User: The target is threonylcarbamoyl-AMP synthase from Bacillota, possibly one domain of it. The binder is a minibinder of 67 residues.
Target sequence: MKYRHYAPKAPVTVVRGEPEKTAEYIKDRLGKNTGIICFEEFADMFPGHAVESIGRSDDKETQARRVFDALRSFDSKDVTEIFAQCPDETGIGFATANRLKKAAGFHIIDLEI
Starting binder sequence: NEEDELSEDFIEIYRVLREMFQTHPNREDLEDIREMIEELMEEINFNEREKRFLRRLLRMIGERLEQ

Predicted complex (target, then binder):
């Protein structure tokens, strides 16, 4: 494979931390054409922006199943950057989070340091 | 070496991985699923029975990728 992993054309930033805090961080940093990959309970926080929900913050199964399609969805949208909430990194969520981090080229904002 | 039970955490992980394998037939996704399994096996200390399930799934993915 020519590329290490599929990544959207727009740059992706992963935001690690408590779901409410990461959603607020993203909302405070919205640009003109920001896309968002977020947990379901925060999907209404970003009016006017392209939003892809990966399920509830406590539903790691749904997050894992949706992460591939969520990343691909932005190629058909007019976005200049993407922020993604990071799954809880235990169990299957470890693998889901790694997939997001790879798509972001490891551009990570960690709110818990 | 006992007949260890499959942990509840493993059962959920495996169910998700099996569903992803069955519903994502394209090559790029299958390669990503394989990598997810490999990363999980490196991170989580699965027992031998659990590892056998995951190795079987890895073989199934590998066979599909060779088609």
């Amino acid at each position: 494979m020519k590329y290490r992993h599929y990544a959207p054309k727009a740059p992706v930033t992963v935001v690690r931390g408590e779901p409410e805090k990461t959603a607020e961080y993203i909302k405070d940093r919205l640009g003109k054409n920001t896309g968002i990959i977020c947990f379901e309970e925060f999907a209404d926080m970003f009016p006017g922006h392209a939003v892809e929900s990966i399920g509830r913050s406590d539903d790691k199964e749904t997050q894992a199943r949706r992460v591939f399609d969520a990343l691909r969805s932005f190629d058909s949208k007019d976005v200049t950057e993407i922020f993604a909430q990071c799954p809880d990194e235990t169990g299957i969520g470890f693998a889901t989070a790694n997939r997001l981090k790879k798509a972001a080229g490891f551009h990570i904002i960690d709110l818990e340091i | 070496n006992e007949e260890d039970e499959l942990s509840e955490d493993f059962i959920e992980i495996y169910r998700v991985l099996r569903e992803m394998f069955q519903t994502h037939p394209n090559r790029e996704d299958l390669e990503d699923i394989r990598e997810m399994i490999e990363e999980l096996m490196e991170e989580i200390n699965f027992n031998e029975r659990e590892k056998r399930f995951l190795r079987r799934l890895l073989r199934m993915i590998g066979e599909r990728l060779e088609q």
All structures and binding effects discussed here are computed; none has been measured. The first variant shortens two acids on the binder's helix 2, E35→D/E39→D. What happens?

Reply: It is predicted to be deleterious, so the start remains the incumbent. E35 hydrogen-bonds to the target's H5 and forms a salt bridge with its K102; D35 keeps neither. D39 still pairs with K102, as E39 does. Aspartate has the same charge but a shorter side chain, so reach at position 35 is a likely problem, though the two replacements are not separated.

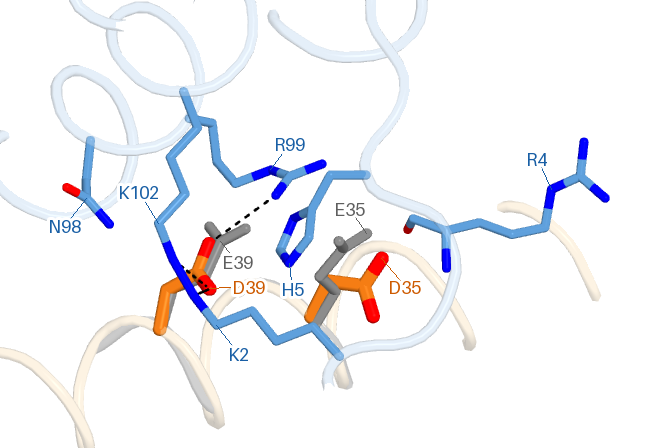
Close-up of E35→D/E39→D near target residues H5, N98 and K102, with old side chains gray, new ones orange, target residues blue, and the old binder laid onto the new pose. Each close-up shows one of several predicted models, with close polar atoms joined by dashes; the text follows the consensus of the predictions, so the two can differ.

User: Next is E28→R/M36→N/E43→K, all on helix 2. What does this variant do?

Reply: Computed binding goes down sharply, and the incumbent stays. M36 sits against the target's F68 and A95, E43 touches its F94, and E28 only grazes Y6 and R72. With all three replaced, the prediction no longer settles on a reliable placement, so the new contacts can't be read. Polar N36 in place of a greasy methionine is a plausible contributor, but three changes came together.

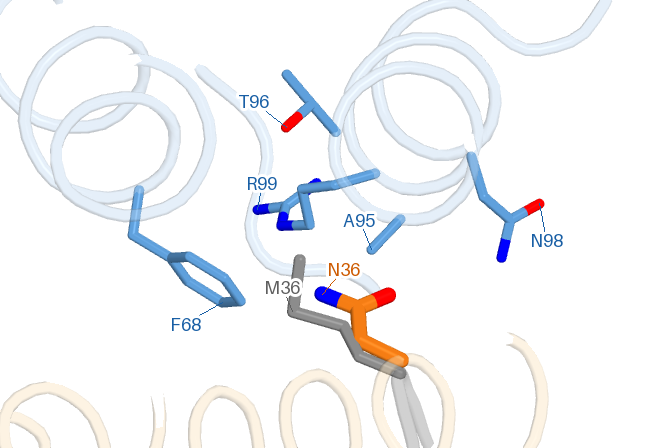
Close-up of M36→N with target residues F68, A95 and R99.

User: Now one replacement on each helix: M20→T on helix 1 and D32→S on helix 2. How does the pair fare?

Reply: It is predicted to bind much more weakly and is not kept. M20 covers the target's A64, R65 and F68, whereas the smaller T20 reaches only F68. D32 has a salt bridge with the target's R99; S32 retains a hydrogen bond there but has no charge. Lost greasy surface and lost charge both fit the result, and this variant can't rank them.

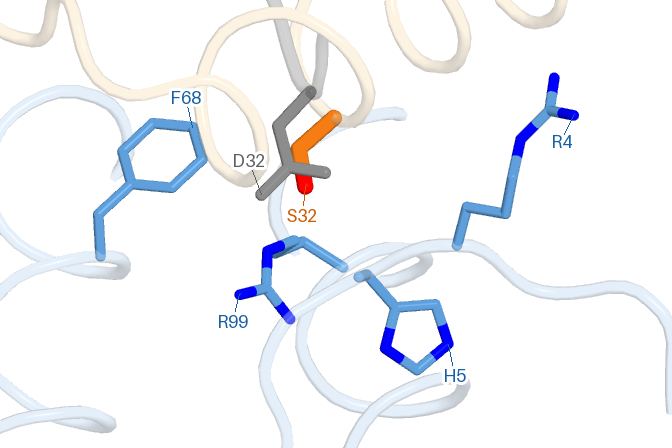
Close-up of D32→S with target residues H5, F68 and R99.

User: What about removing the charge at both helix 2 acids, with E35→Q/E39→L?

Reply: This is predicted to be strongly deleterious, leaving the incumbent in place. Q35 still hydrogen-bonds to the target's H5, but its salt bridge with K102 is gone. L39 also loses its bridge to K102 and merely brushes N98. The likely reason is that a target lysine loses both of its acidic partners at once.

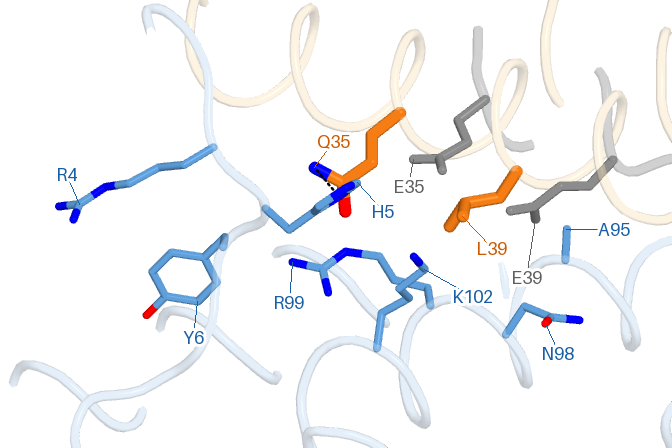
Close-up of E35→Q/E39→L with target residues H5, N98 and K102.

User: Consider V16→L on helix 1 with I33→F/E35→D on helix 2. Does the reshaped surface help?

Reply: No, the variant is predicted to be deleterious, and none of it carries forward. L16 keeps the target's E61 and I92 and adds R65, but F33 has only a faint touch on F68, where I33 sits firmly. D35 is left with weak contact to H5 and K102. Neighbors I13 and L17 also lose their contacts with G91 and I92. Bulkier side chains may disturb the fit, though the shortened acid is an equally good suspect.

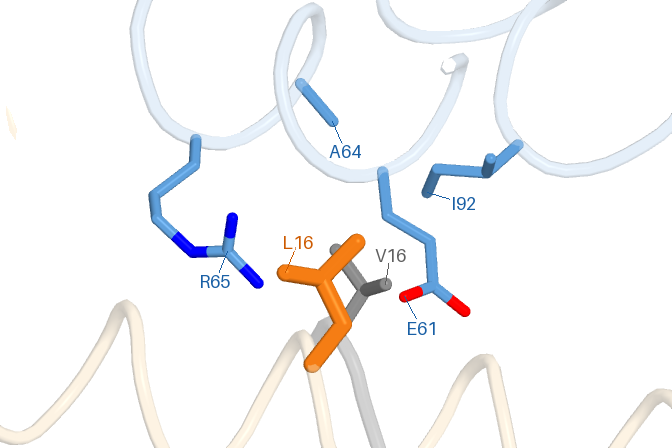
Close-up of V16→L with target residues E61, R65 and I92.

User: And E35→A/E39→S, which trims the same two helix 2 acids to small side chains?

Reply: Computed binding drops by a large margin, so the incumbent is unchanged. A35 has no lasting contact with the target, and S39 only skims F94 and N98. Both salt bridges to the target's K102 disappear. E28 picks up a bridge to R72, but that evidently doesn't compensate. Loss of negative charge beside K102 is again the simplest reading.

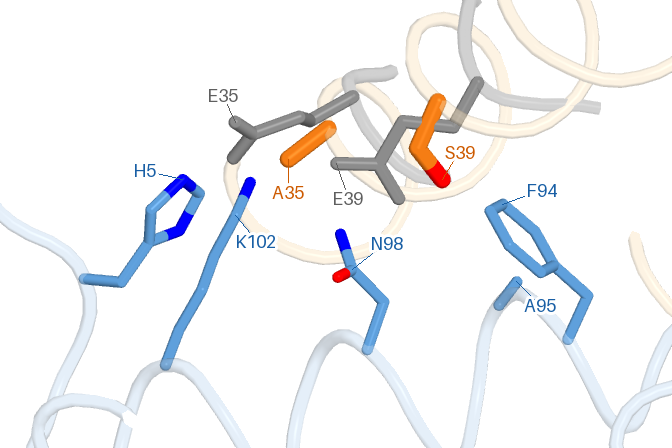
Close-up of E35→A/E39→S with target residues H5, N98 and K102.

User: What follows from E39→V/L40→Y, neighbors on helix 2?

Reply: The variant is predicted to be far more weakly bound, and it is dropped. In the incumbent, E39 pairs with the target's K102 while L40 rests on I92 and A95. After the change, the model finds no dependable placement for the binder. V39 can't form a salt bridge, and the large Y40 may not fit where leucine did; which matters more is unresolved.

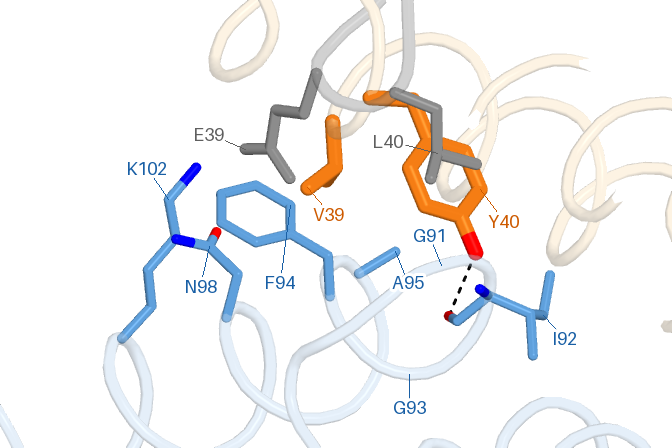
Close-up of E39→V/L40→Y with target residues I92, A95 and K102.

User: Take H24→F in the loop between the helices, plus E28→M/E31→D on helix 2. What is the effect?

Reply: Predicted binding is essentially neutral, and the incumbent stays. H24 touches the target's F68, but F24 holds no lasting contact. M28 gains a firmer contact with R72, and position 31 faces no target residue before or after. The binder also shifts: D32 gains a salt bridge with R72, while L17, M20 and D29 lose contacts. These gains and losses may roughly cancel.

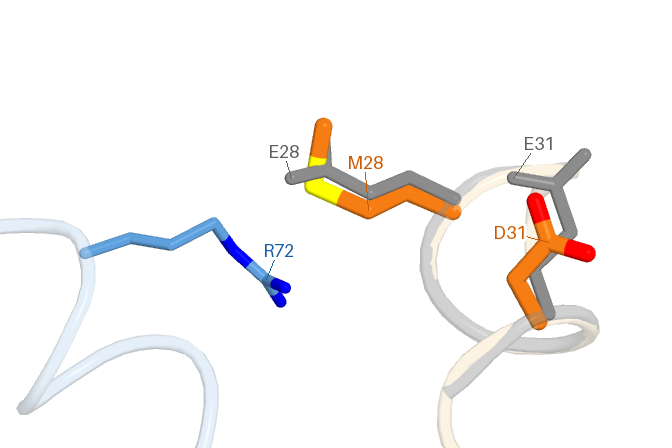
Close-up of E28→M/E31→D with target residue R72, the old binder laid onto the new pose.

User: How does E28→D/D29→V/E39→S behave, again all on helix 2?

Reply: It is predicted to be strongly deleterious and isn't carried forward. D28 grazes the target's Y6 and R72 much as E28 does. V29, however, loses D29's salt bridge with R72 and most of its contact with F68. S39 trades the bridge to K102 for a hydrogen bond with N98. Two lost charge pairs offer a reasonable explanation, without showing which costs more.

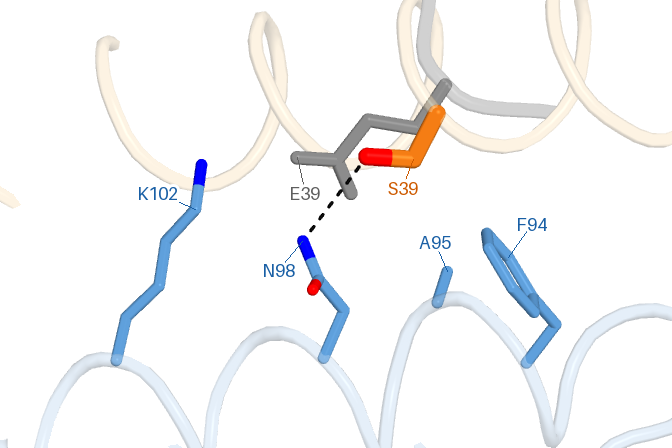
Close-up of E39→S with target residues F94, N98 and K102.

User: What of E28→P/E43→I, near opposite ends of helix 2?

Reply: Computed binding goes down, so the incumbent holds. P28 gives up E28's slight contact with the target's Y6 and R72, while I43 still sits against F94 as E43 does. Those small differences don't really explain the result.

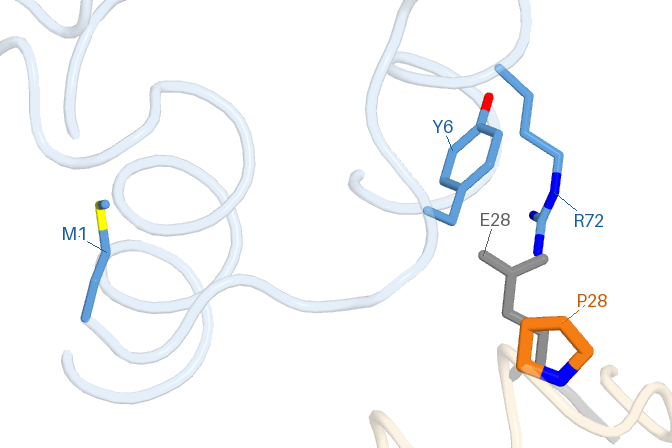
Close-up of E28→P with target residues Y6 and R72.

User: Now M20→L on helix 1 and E31→R on helix 2. Where does that pair land?

Reply: It is predicted to be beneficial, and both replacements enter the incumbent. L20 keeps the target's R65 and F68 but gives up A64. R31 reaches Y3, where E31 touched nothing, and E28 now bridges to R72. I33 loses its contact with F68, so the change isn't all gain. Leucine keeps position 20 greasy, and the added arginine contact may help; their shares are unknown.

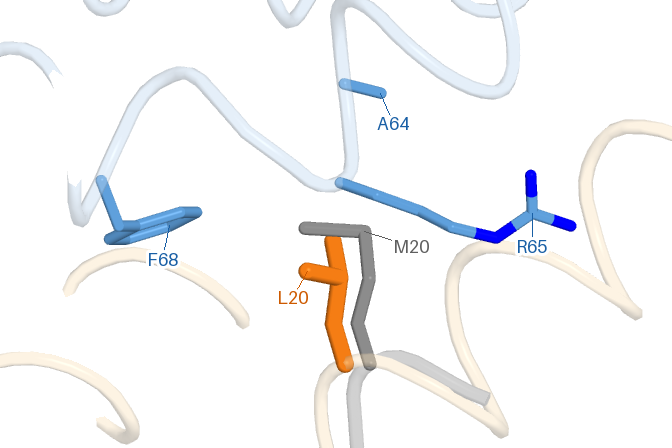
Close-up of M20→L with target residues A64, R65 and F68.

User: On this incumbent, what do V16→H on helix 1 and E35→I on helix 2 do?

Reply: Together they are predicted to weaken binding greatly, and they are rejected. H16 still meets the target's E61 and I92. I35 turns to Y6 and F68, abandoning the hydrogen bond to H5 and the salt bridge with K102. The binder shifts as well, and R15 and E19 lose bridges to E61 and R65. An uncharged side chain at 35 can't pair with K102, a likely part of the cost.

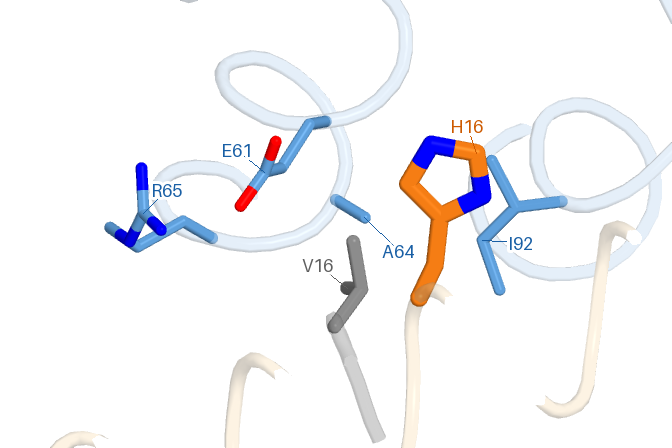
Close-up of V16→H with target residues E61, R65 and I92.

User: What if D29→N is combined with R31→A, both on helix 2?

Reply: This variant is predicted to be deleterious, and the incumbent keeps D29 and R31. N29 loses the salt bridge with the target's R72 and has only light contact with it and F68. A31 still touches Y3. The missing charge at 29 is the more visible change, but the shorter side chain at 31 could contribute too.

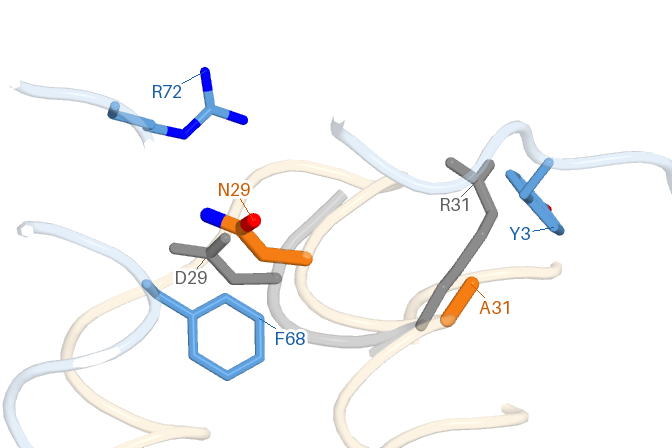
Close-up of D29→N/R31→A with target residues Y3, F68 and R72.

User: And E35→Q/L40→M, also on helix 2?

Reply: Predicted binding falls heavily, so neither replacement is retained. Q35 keeps its hydrogen bond to the target's H5 but not the bridge to K102. M40 covers the same I92 and A95 as L40. D32 and N26 even gain hydrogen bonds, to H5 and R72. The lost charge at 35 is the clearest deficit, though an effect of M40 isn't excluded.

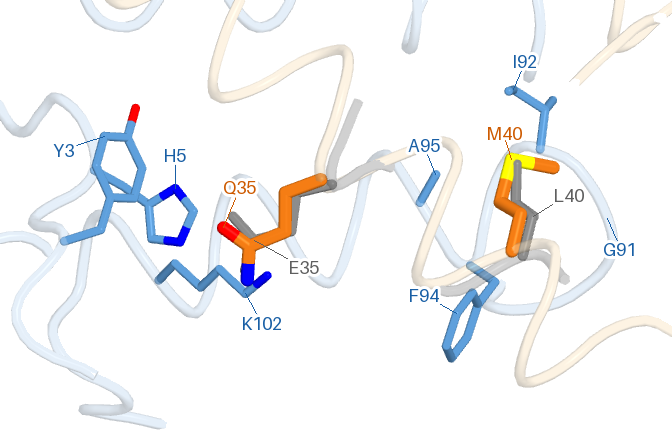
Close-up of E35→Q/L40→M with target residues H5, I92, A95 and K102.

User: Next, N26→R in the loop and R27→P at the start of helix 2. What is predicted?

Reply: The pair is predicted to be beneficial and joins the incumbent. R26 lies against the target's R72 despite their matching charge, whereas N26 hardly meets it. P27, like R27, touches no target residue. Elsewhere V16 gains R65, H24 hydrogen-bonds to D69 and I33 regains F68, while I13, R15 and L17 each lose a contact. The contacts alone don't settle why this comes out ahead.

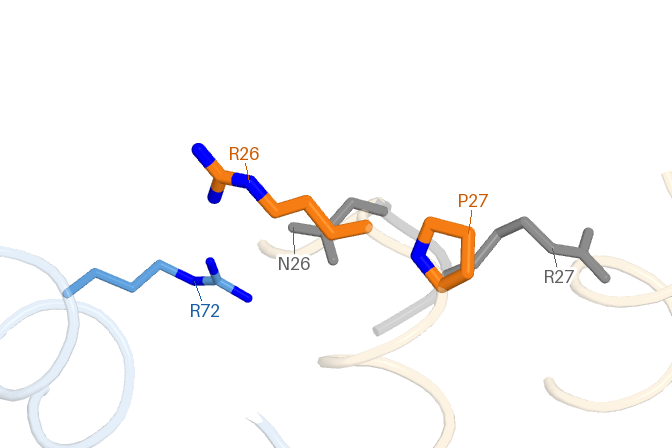
Close-up of N26→R/R27→P with target residue R72.

User: With those in place, how does E39→D/E43→K on helix 2 turn out?

Reply: It is predicted to be deleterious, and the incumbent keeps both glutamates. D39 holds E39's hydrogen bond to the target's N98 and its bridge to K102. K43 still touches F94, though its charge is reversed. I44 loses G91, while E35 gains closer contact with K102. Nothing in these contacts clearly accounts for the drop.

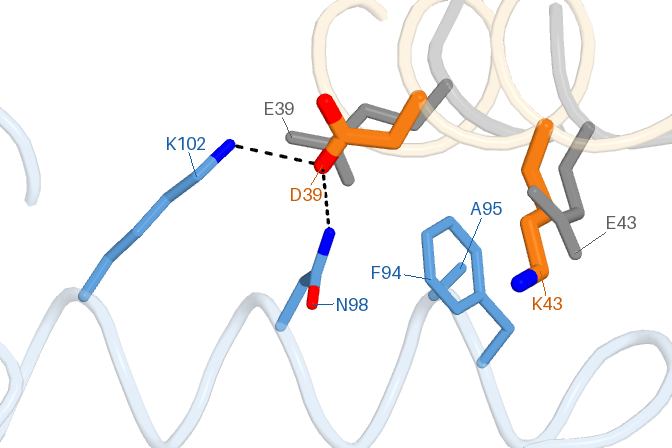
Close-up of E39→D/E43→K with target residues F94, N98 and K102.

User: What about L20→Y on helix 1 with E28→Q on helix 2?

Reply: Computed binding goes down by a wide margin, and the variant is discarded. L20 sits on the target's R65 and F68, and E28 bridges to R72. Once both are replaced, no trustworthy placement emerges. Tyrosine is larger than leucine and carries a polar hydroxyl, so a poor fit at 20 is plausible, but Q28 also removes a charge.

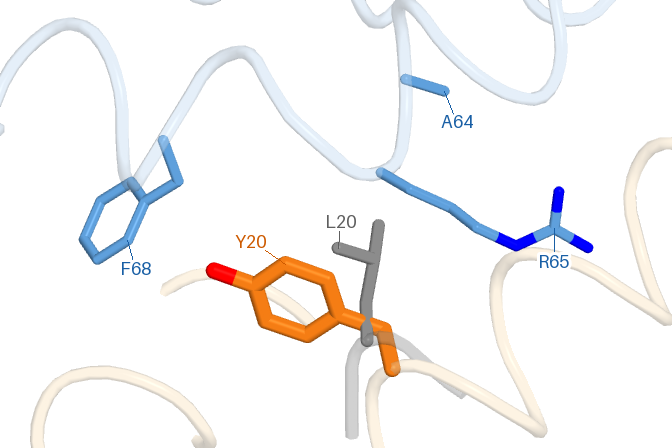
Close-up of L20→Y with target residues A64, R65 and F68.

User: Does E28→R/D32→E, two changes on helix 2, shift the balance?

Reply: Hardly: it is predicted to be neutral, so the incumbent stands. R28 swaps the salt bridge with the target's R72 for contact with Y6. E32 keeps D32's bridge to R99 and its contact with F68, and adds a hydrogen bond to H5. Other contacts come and go, including the loss of H24's bond to D69. A lost charge pair offset by new contacts would fit this outcome.

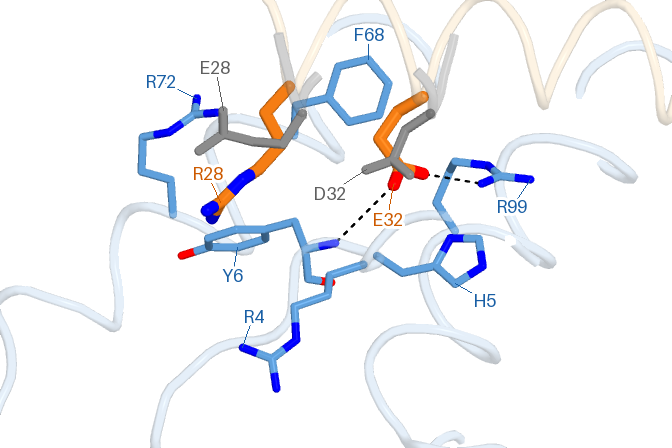
Close-up of E28→R/D32→E with target residues H5, Y6, R72 and R99.

User: Last, E12→R on helix 1 with D32→G/E39→D on helix 2. What does this variant give?

Reply: It is predicted to bind more tightly, and all three replacements are carried forward. E12 sits near the target's E61, two negative charges together; R12 forms a salt bridge with it instead. G32 gives up the bridge to R99 and keeps only faint contact there. D39 retains N98 and K102 and adds F94. Relieving the repulsion at 12 is an attractive explanation, but the bundle doesn't isolate it.

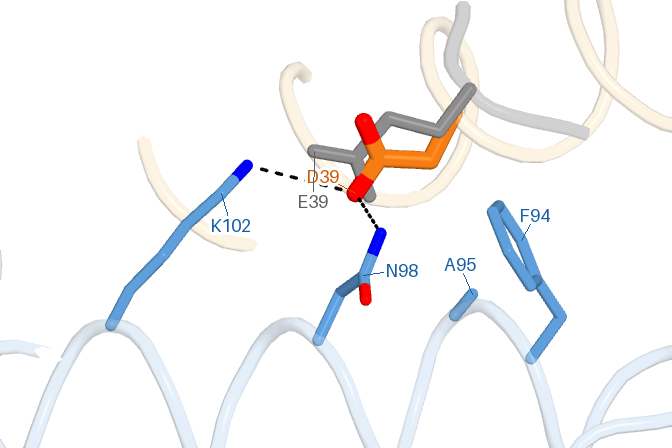
Close-up of E39→D with target residues F94, N98 and K102.

User: So which design ends up best?

Reply: This last variant does, with M20→L/E31→R, N26→R/R27→P and E12→R/D32→G/E39→D all in place. It is predicted to bind far more tightly than the start.
Final binder sequence: NEEDELSEDFIRIYRVLRELFQTHPRPEDLRGIREMIEDLMEEINFNEREKRFLRRLLRMIGERLEQ

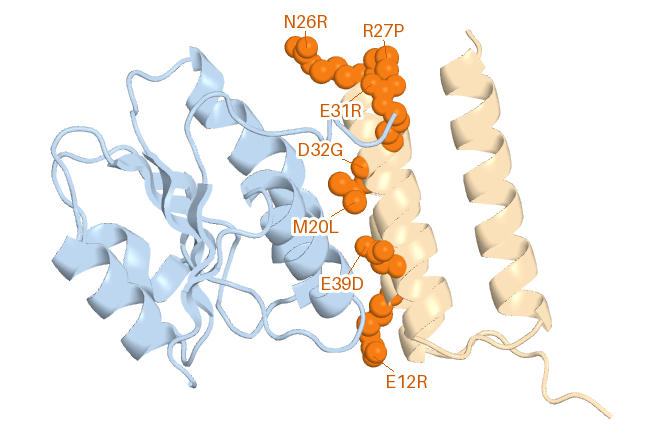
The whole final complex, target pale blue and binder pale orange, with side chains that differ from the start shown as orange spheres.

User: What does this target want from a binder?

Reply: The predictions favor greasy contacts flanked by well-placed charges. Along helix 1, V16 and L20 meet the target's A64, R65, F68 and I92. On helix 2, I33, M36 and L40 cover F68, I92 and A95. Medium-sized, nonpolar side chains suit these places; variants with threonine or tyrosine at 20, asparagine at 36 or tyrosine at 40 all fare much worse, though always alongside other changes.

Acids matter most opposite K102. Position 35 favors glutamate: every variant with D, Q, A or I there loses ground, again never tested alone. Position 39 also favors an acid. Aspartate keeps the bridge to K102 and appears in both losing variants and the final design, whereas L, S and V accompany large losses. D29 pairs with the target's R72, and variants with N or V there do worse.

Near the target's E61, a positive side chain such as R12 looks better suited than an acid. Position 28 is more forgiving, since methionine and arginine both occur in neutral variants. D32's bridge to R99 seems dispensable in the final setting, although D32→S accompanies a large loss earlier.

What to avoid is stripping the charge facing K102, putting polar or oversized groups into the greasy patch, or judging a replacement by its contact alone. Several results here, including those at E43, aren't explained by the contacts, and because every variant combines changes, these lessons remain inferences.